The binder covered a patch of helices, strands and loops on a PadR family transcriptional regulator from Bifidobacterium. Nothing here was measured: all structures and binding effects were computational predictions.

Target sequence: MSDSALHEPKWPALWVRAAMRTAILACLEAGPLHGYAIALALEGIGFGRPKGGSLYPILEELKMAGSVVDEWEQSDGGPGRRVYRLTADGRKRLKCERGQWRELADSLASAGMTGNGANQPSNAVIQAASTSSASTAAD

Starting minibinder, 87 residues: SPTPEQKELMRRILEKQRDFFKKHGILEEFKEFEEKLVKQFKKVKAEDAEAYLEQAIFAAGDFTLANVSLSSEQFSEFMNSLDELMD

This is the structural model for those sequences.
């Protein structure tokens, strides 16, 4: 896999910004990571590699929301690192948000289908928006 | 080993960190942290040096959060100033 390919975001900037919190939670699902490792994991899923000035405010927001915790981890060969881990609430949030993002993607795909040309796009769009995107994103 | 240009970039990053931690009264606490960063940096290959410098900036963020009480704005200003050196 080319290093240059991994450095560019795969997704549009607005999509990355909208999904960044869910993506960070997803990167932590397999185990705790320090900030730079999170940045690398985000790059690996097409979100680009955020700089510390961008990433740490979002991590603080997730911590204040109770979705992650952090602890200091000492290292033998280098400086200590702050390691982030999902809480139980964070795992629950991740599961919920994955479902919601999947529903959003399915809704967008369905709204574009024109099997017989006489669809009801306003009903489909209204129904999809009411079930998936606006009220369940924790706003 | 890092190139002379990469060593100068590391020096500039460390200088900004030292100035910041001196201003916040924790320069002594930072010295041990700095020594670990420098020791590892000397061992990296030139092809890995920029990735290591990026890691060092993140490590400074971690150290800052553990040792300094800052507003979100102050923290963001510090981190952005380090990120800008990589540009």
């Amino acid at each position: 896999m080319s290093d240059s390919a991994l450095h560019e975001p795969k997704w549009p900037a607005l999509w990355v910004r909208a999904a960044m919190r869910t993506a960070i939670l997803a990167c932590l699902e397999a185990g705790p990571l320090h900030g730079y490792a999170i940045a690398l994991a985000l790059e690996g899923i097409g979100f680009g590699r955020p700089k510390g000035g961008s990433l740490y405010p979002i991590l603080e927001e997730l911590k204040m929301a109770g979705s992650v915790v952090d602890e200091w981890e000492q290292s033998d060969g280098g400086p200590g690192r702050r390691v982030y881990r999902l809480t139980a609430d964070g795992r629950k949030r991740l599961k919920c948000e994955r479902g919601q993002w999947r529903e959003l993607a399915d809704s967008l795909a369905s709204a574009g289908m024109t099997g017989n040309g006489a669809n009801q796009p306003s009903n489909a769009v209204i129904q999809a928006a009411s079930t998936s995107s606006a009220s369940t994103a924790a706003d | 080993s890092p190139t002379p240009e990469q060593k100068e970039l590391m020096r500039r990053i460390l200088e900004k960190q030292r100035d910041f931690f001196k201003k916040h009264g924790i320069l002594e606490e930072f010295k041990e942290f700095e020594e670990k960063l420098v020791k590892q940096f000397k061992k990296v290959k030139a092809e890995d040096a920029e990735a290591y410098l990026e890691q060092a900036i993140f490590a400074a963020g971690d150290f800052t959060l553990a040792n300094v009480s800052l507003s979100s704005e102050q923290f963001s200003e510090f981190m952005n100033s380090l990120d800008e050196l990589m540009d």

The target offered aromatic side chains at Y36, Y56 and W72, positive charges at R49, K51, R81 and R82, and a glycine-rich loop around P79. The binder's third helix lay across this patch, with its second helix against the loop and its fourth near target K51 and Y56. Each candidate was compared with its parent, the best design up to that point.

## Candidate 1

The variant with E to G at position 54, L to M at position 65 and A to Q at position 66 was predicted to bind about as strongly as the parent, which was kept. Glycine gave up a salt bridge to target R49, while a hydrogen bond to target R82 passed from the backbone of binder position 65 to the new glutamine. Added contacts with target Y36 and L55 may have offset the loss.

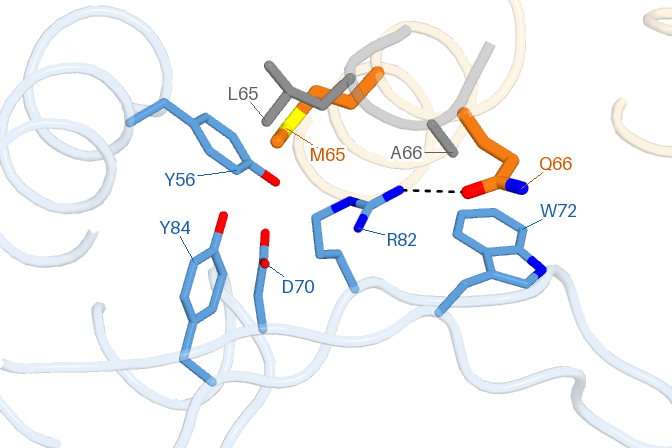
L to M at position 65 and A to Q at position 66, old side chains gray and new ones orange, with target Y56, W72 and R82 in blue. Throughout, dashed lines are the polar contacts of just the one model drawn; some don't hold up in repeat predictions, and the text doesn't count them.

## Candidate 2

Together, F to L at position 63 and L to V at position 65 were predicted to weaken the interaction. Binder L63 rested more fully on target W72, but the shorter V65 lost target Y56 and the backbone hydrogen bond to R82. Valine may have lacked the reach to span both.

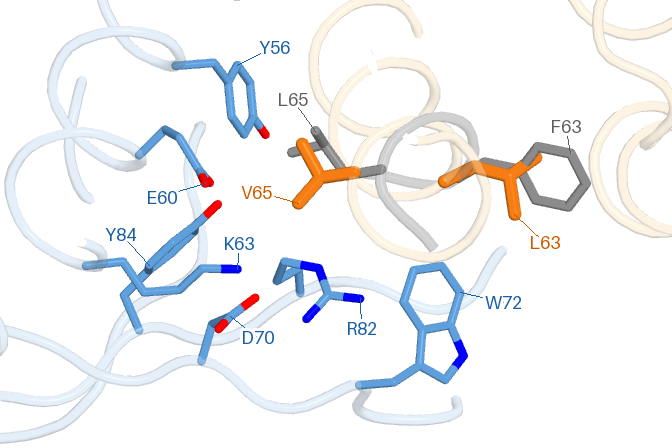
L to V at position 65 and F to L at position 63, with target Y56, W72 and R82.

## Candidate 3

Predicted binding after A to V at position 51 and D to W at position 83 was far worse than the parent's. Valine gained packing on target Y36. In the fourth helix, tryptophan still touched target K51 but lost the hydrogen bond to the G53 backbone, and binder D87 lost its salt bridge to that lysine. A bulky, neutral ring plausibly suited this polar spot poorly, though it was not tested alone.

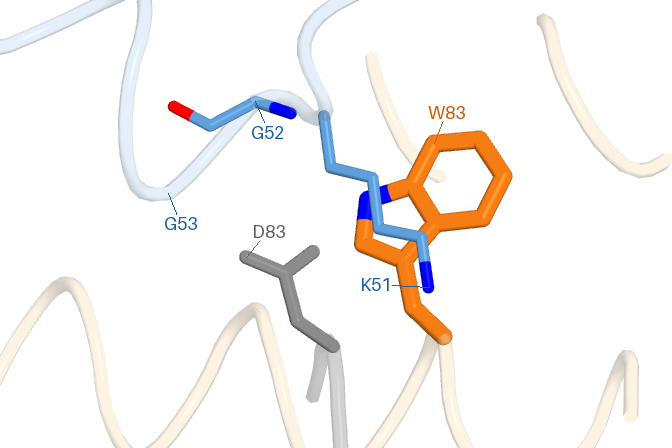
D to W at position 83, with target K51, G52 and G53.

## Candidate 4

With Q to R at position 40, Q to M at position 55 and F to Y at position 58, the modelled complex held about as tightly as the parent's, and the parent stayed. Tyrosine preserved the ring's packing and added hydrogen bonds to the target backbone at P50 and G52, whereas arginine lost one at G77. Methionine remained against target Y36. Gains and losses may have cancelled.

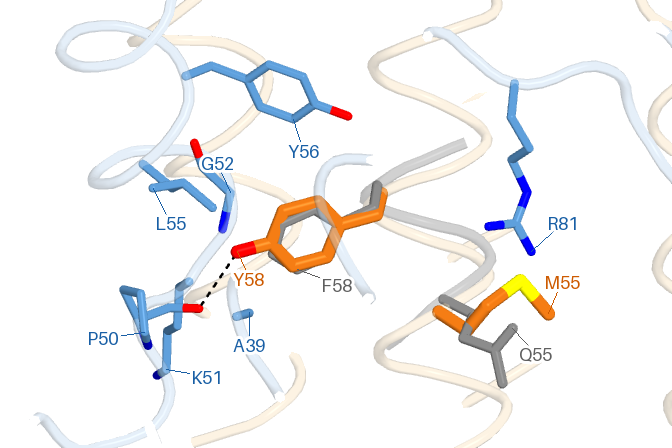
F to Y at position 58 and Q to M at position 55, with target P50, G52, Y56 and R81.

## Candidate 5

The variant with Q to T at position 40, A to R at position 51 and F to L at position 58 was expected to bind far less strongly. It could not be placed reliably on the target, so its contacts were unknown. Binder F58 had nestled among target G35, Y36, A39, K51, G52 and Y56, making the loss of its ring a reasonable suspect.

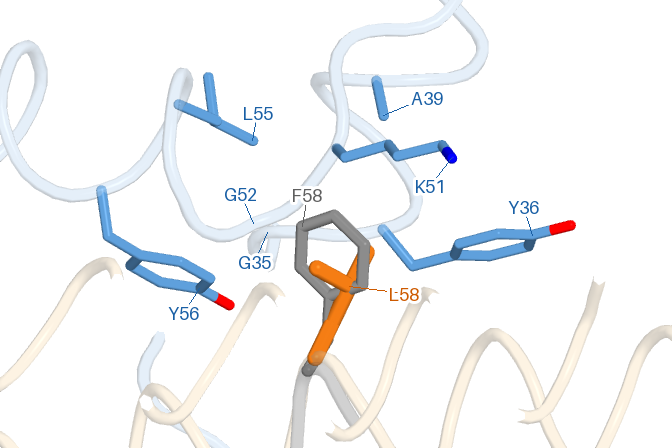
F to L at position 58, with target Y36, A39, G52 and Y56.

## Candidate 6

The computed effect of E to D at position 54, A to S at position 66 and F to D at position 75 was a much weaker interaction. Binder D54 kept the salt bridge to target R49 but no longer packed on Y36, and binder D75 lost target Y56. Serine's new hydrogen bond to target R82 apparently could not repay the lost packing on both tyrosines.

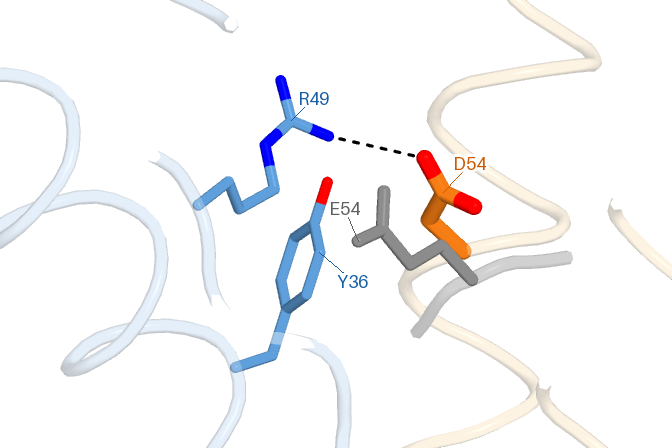
E to D at position 54, with target Y36 and R49.

## Candidate 7

Predicted binding after A to E at position 51 and Q to E at position 55 was better than the parent's, and both mutations were carried forward. These third-helix positions had touched only target Y36. Now binder E51 formed a salt bridge with target R49 and a backbone hydrogen bond to Y36, while binder E55 paired with target R81 and kept its packing. Matching acids to the arginines likely explained the gain.

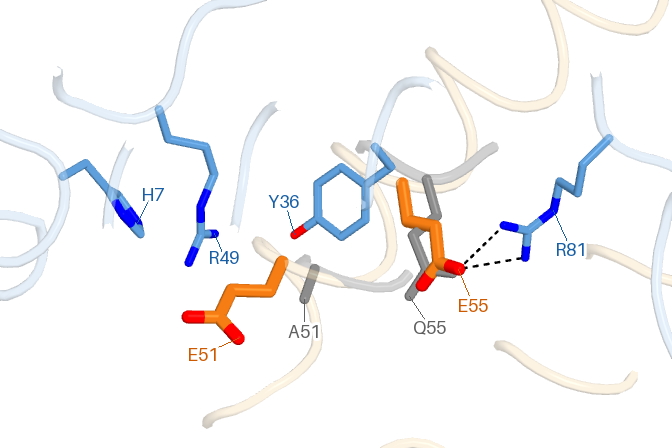
Q to E at position 55 and A to E at position 51, with target Y36, R49 and R81.

## Candidate 8

With E to P at position 55, A to Q at position 59 and G to K at position 61, the complex was expected to hold far less tightly. No dependable binding arrangement emerged. Proline removed the acid that paired with target R81 and, lacking a backbone amide hydrogen, may have disrupted the third helix. The two larger side chains could also have crowded the interface.

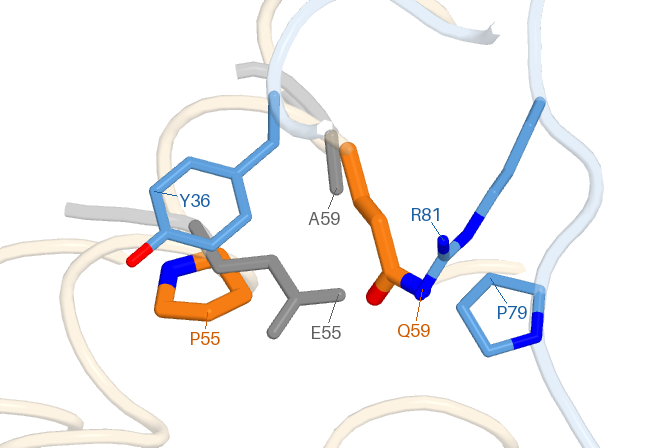
E to P at position 55 and A to Q at position 59, with target Y36, P79 and R81.

## Candidate 9

The variant with L to K at position 37 and E to N at position 54 was predicted to bind less strongly. In the second helix, lysine gave up leucine's contact with target P79, and binder Q40 lost its hydrogen bond to the same loop. Neutral asparagine stayed on target Y36 without the salt bridge to R49. That bridge had been lost at no net cost in candidate 1, so it may not have been the whole cause.

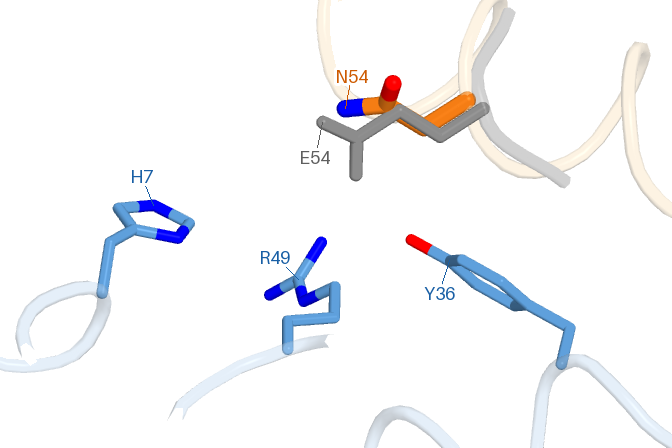
E to N at position 54, with target H7, Y36 and R49.

## Candidate 10

In combination, Q to A at position 17, A to K at position 66 and M to Q at position 86 were predicted to strengthen the interaction, giving a new parent. Alanine made no lasting target contact, lysine lay on target W72 as its predecessor had, and glutamine only grazed target K51. Binder E54 gained a hydrogen bond to target Y36, while binder Q40 lost its own to target G77. These contacts did not clearly explain the gain.

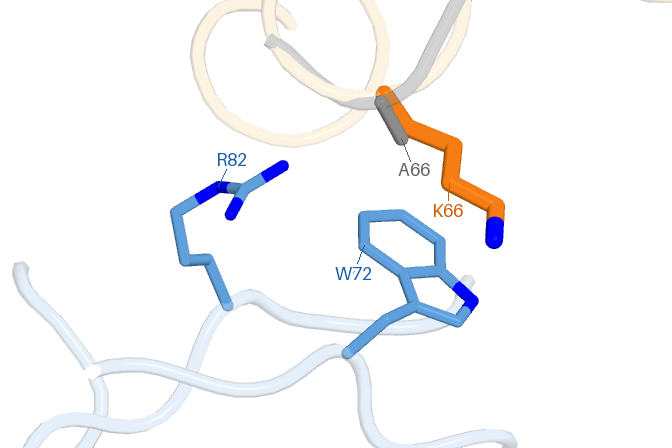
A to K at position 66, with target W72 and R82.

## Candidate 11

Computed binding after F to L at position 58, D to L at position 62 and D to E at position 83 was far worse than the parent's. As with the earlier leucine at 58, the binder's placement was uncertain. Binder D62 had also hydrogen-bonded to target Y56 and the R82 backbone, which a nonpolar side chain could not do, so several losses may have combined.

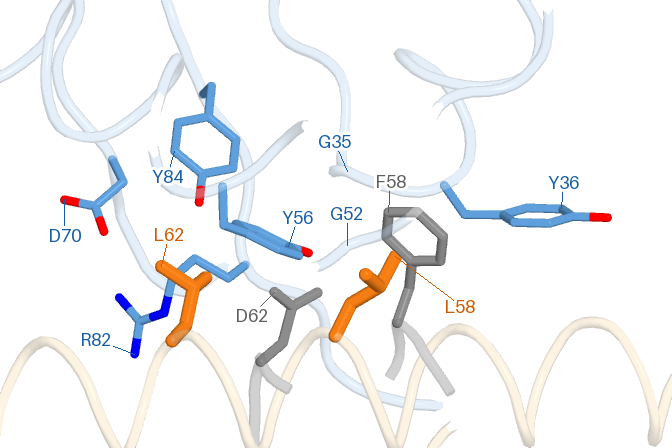
F to L at position 58 and D to L at position 62, with target Y36, Y56 and R82.

## Candidate 12

With F to Y at position 33 and A to E at position 59, the modelled complex held less tightly. Tyrosine stayed on target P79, but glutamate found no stable partner, and binder K36 and L37 lost their packing on that loop. A charge beside the nonpolar proline may have been unfavorable.

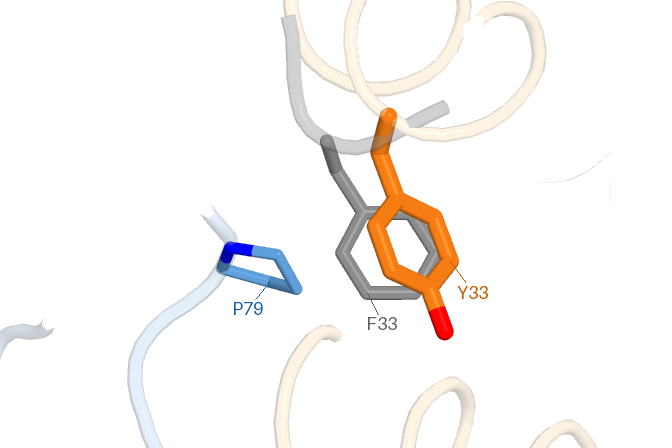
F to Y at position 33, with target P79.

## Candidate 13

The variant with E to P at position 55 and D to Y at position 62 was computed to bind far less strongly, and it yielded no trustworthy bound structure. Both mutations removed acids facing the target's R81 and R82 strand. Proline may again have distorted the helix, and tyrosine may have been too large for aspartate's place.

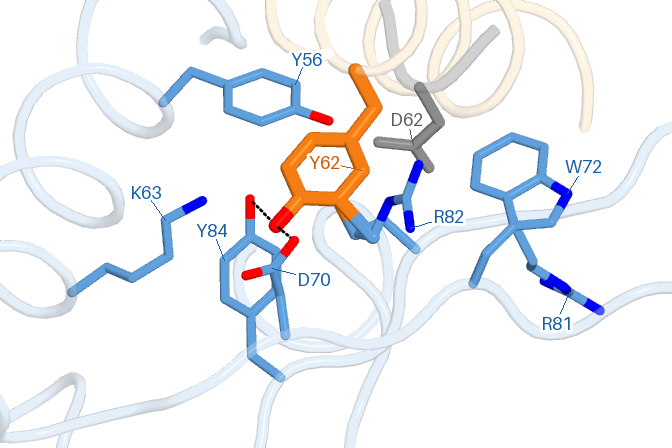
D to Y at position 62, with target Y56, W72, R81 and R82.

## Candidate 14

The predicted effect of A to V at position 59 and S to N at position 76 was a stronger interaction, and this candidate became the parent. Valine packed against target P79, which alanine had only brushed, while binder position 76 remained marginal to target P57. The second helix changed its grip: binder K43 replaced F33 and K36 on the loop, and binder Q40 hydrogen-bonded to the target G80 backbone. Better loop packing was a plausible cause, although valine was not tested alone.

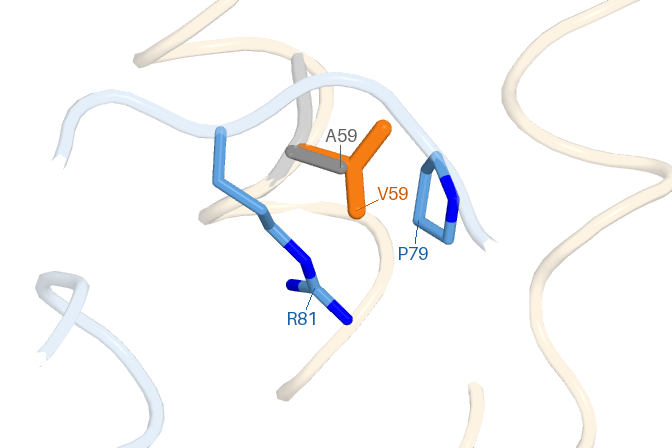
A to V at position 59, with target P79 and R81.

## Candidate 15

Expected binding after K to E at position 43, E to S at position 55 and Q to E at position 86 was worse than the parent's. Binder E43 let go of target G78 and P79, serine traded the salt bridge with target R81 for a hydrogen bond, and binder E86 scarcely reached target K51. Extra acids evidently did not ensure pairing, even on this basic surface.

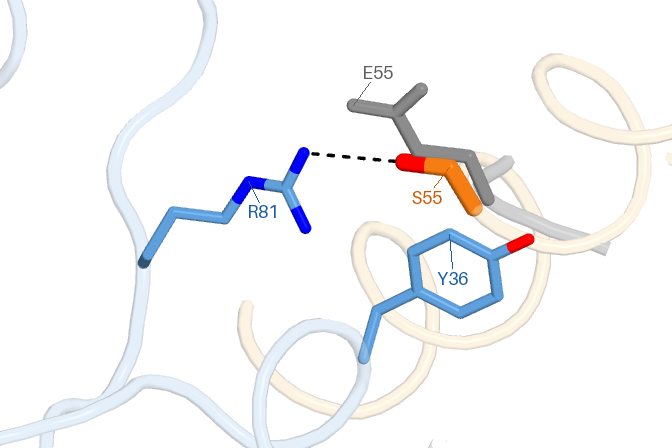
E to S at position 55, with target Y36 and R81.

## Candidate 16

With E to N at position 50 and F to L at position 75, the complex was predicted to hold less tightly. Asparagine removed a like charge near target D3, and leucine touched both target Y56 and P57, so the local contacts did not explain the decline. Losing the aromatic ring may have mattered, as may the loss of the loop contacts made by binder Q40 and K43.

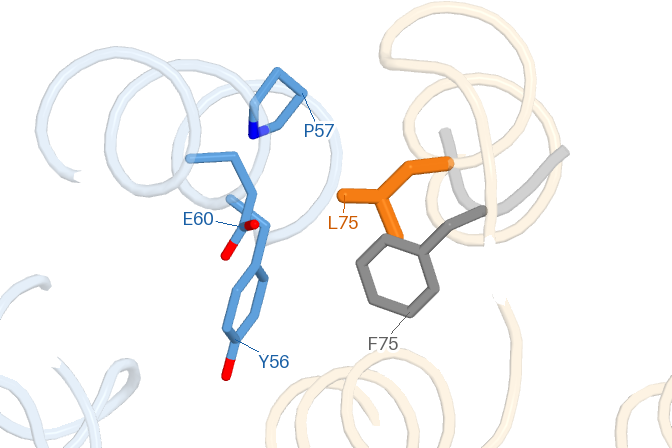
F to L at position 75, with target Y56, P57 and E60.

## Candidate 17

The variant with P to E at position 4 and L to M at position 65 was expected to bind less strongly. Position 4 stayed off the interface, and methionine kept leucine's contacts with target Y56 and R82. Binder Q40 and K43 again released the loop, though binder E51 regained its salt bridge to target R49. The same methionine had appeared in candidate 1 without a net penalty, so the cause remained unclear.

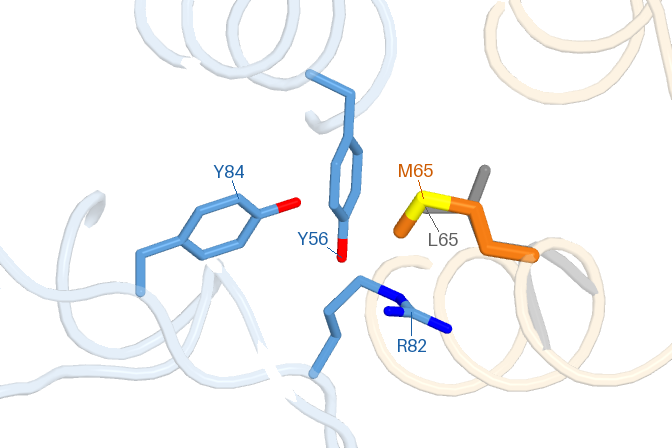
L to M at position 65, with target Y56, R82 and Y84.

## Candidate 18

Together, V to E at position 59 and M to H at position 79 were computed to weaken the interaction greatly. Glutamate exchanged packing on target P79 for a salt bridge to R81, and binder Q40 and K43 lost the loop. Histidine stayed on target G52 and Y56 and added a hydrogen bond to the G53 backbone. Stripping water from these polar groups may have cost more than their new bonds returned.

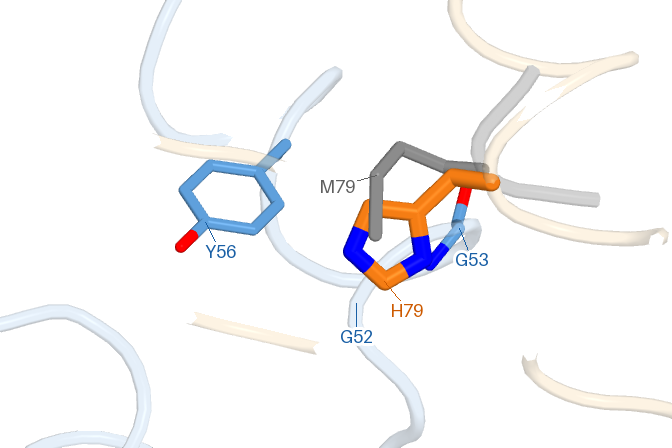
M to H at position 79, with target G52, G53 and Y56.

## The design and the target's preferences

Candidate 14 was the best overall, with predicted binding far better than the start's. It carried A17, E51, E55, V59, K66, N76 and Q86.

Final sequence: SPTPEQKELMRRILEKARDFFKKHGILEEFKEFEEKLVKQFKKVKAEDAEEYLEEAIFVAGDFTLKNVSLSSEQFNEFMNSLDELQD

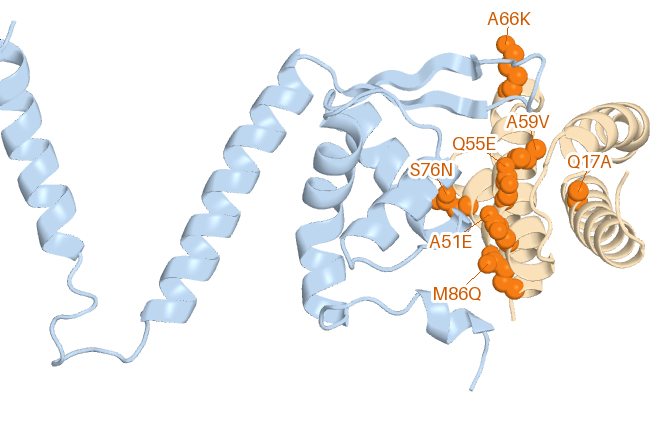
The whole final complex, with the target pale blue, the binder pale orange and side chains that differ from the start as orange spheres.

The predictions favored an intact third helix with an aromatic ring at binder position 58, between target Y36 and Y56. Phenylalanine was retained, and tyrosine appeared tolerable. Around it they favored well-placed acids: binder E54 against target R49, E55 against target R81, D62 bonded to target Y56 and R82, and D83 and D87 near target K51. Binder E51 arrived with an improvement, but its salt bridge did not persist in the final complex.

Nonpolar side chains were preferred at binder L65, F75 and M79 around target Y56, and at binder V59 against target P79, with binder Q40 and K43 holding that loop. The predictions argued against proline at binder position 55, leucine at 58, glutamate at 59, and bulky replacements for the aspartates at 62 and 83. Because mutations always came in groups, these preferences remained inferences, and new polar bonds were no guarantee of better predicted binding when nonpolar packing was given up.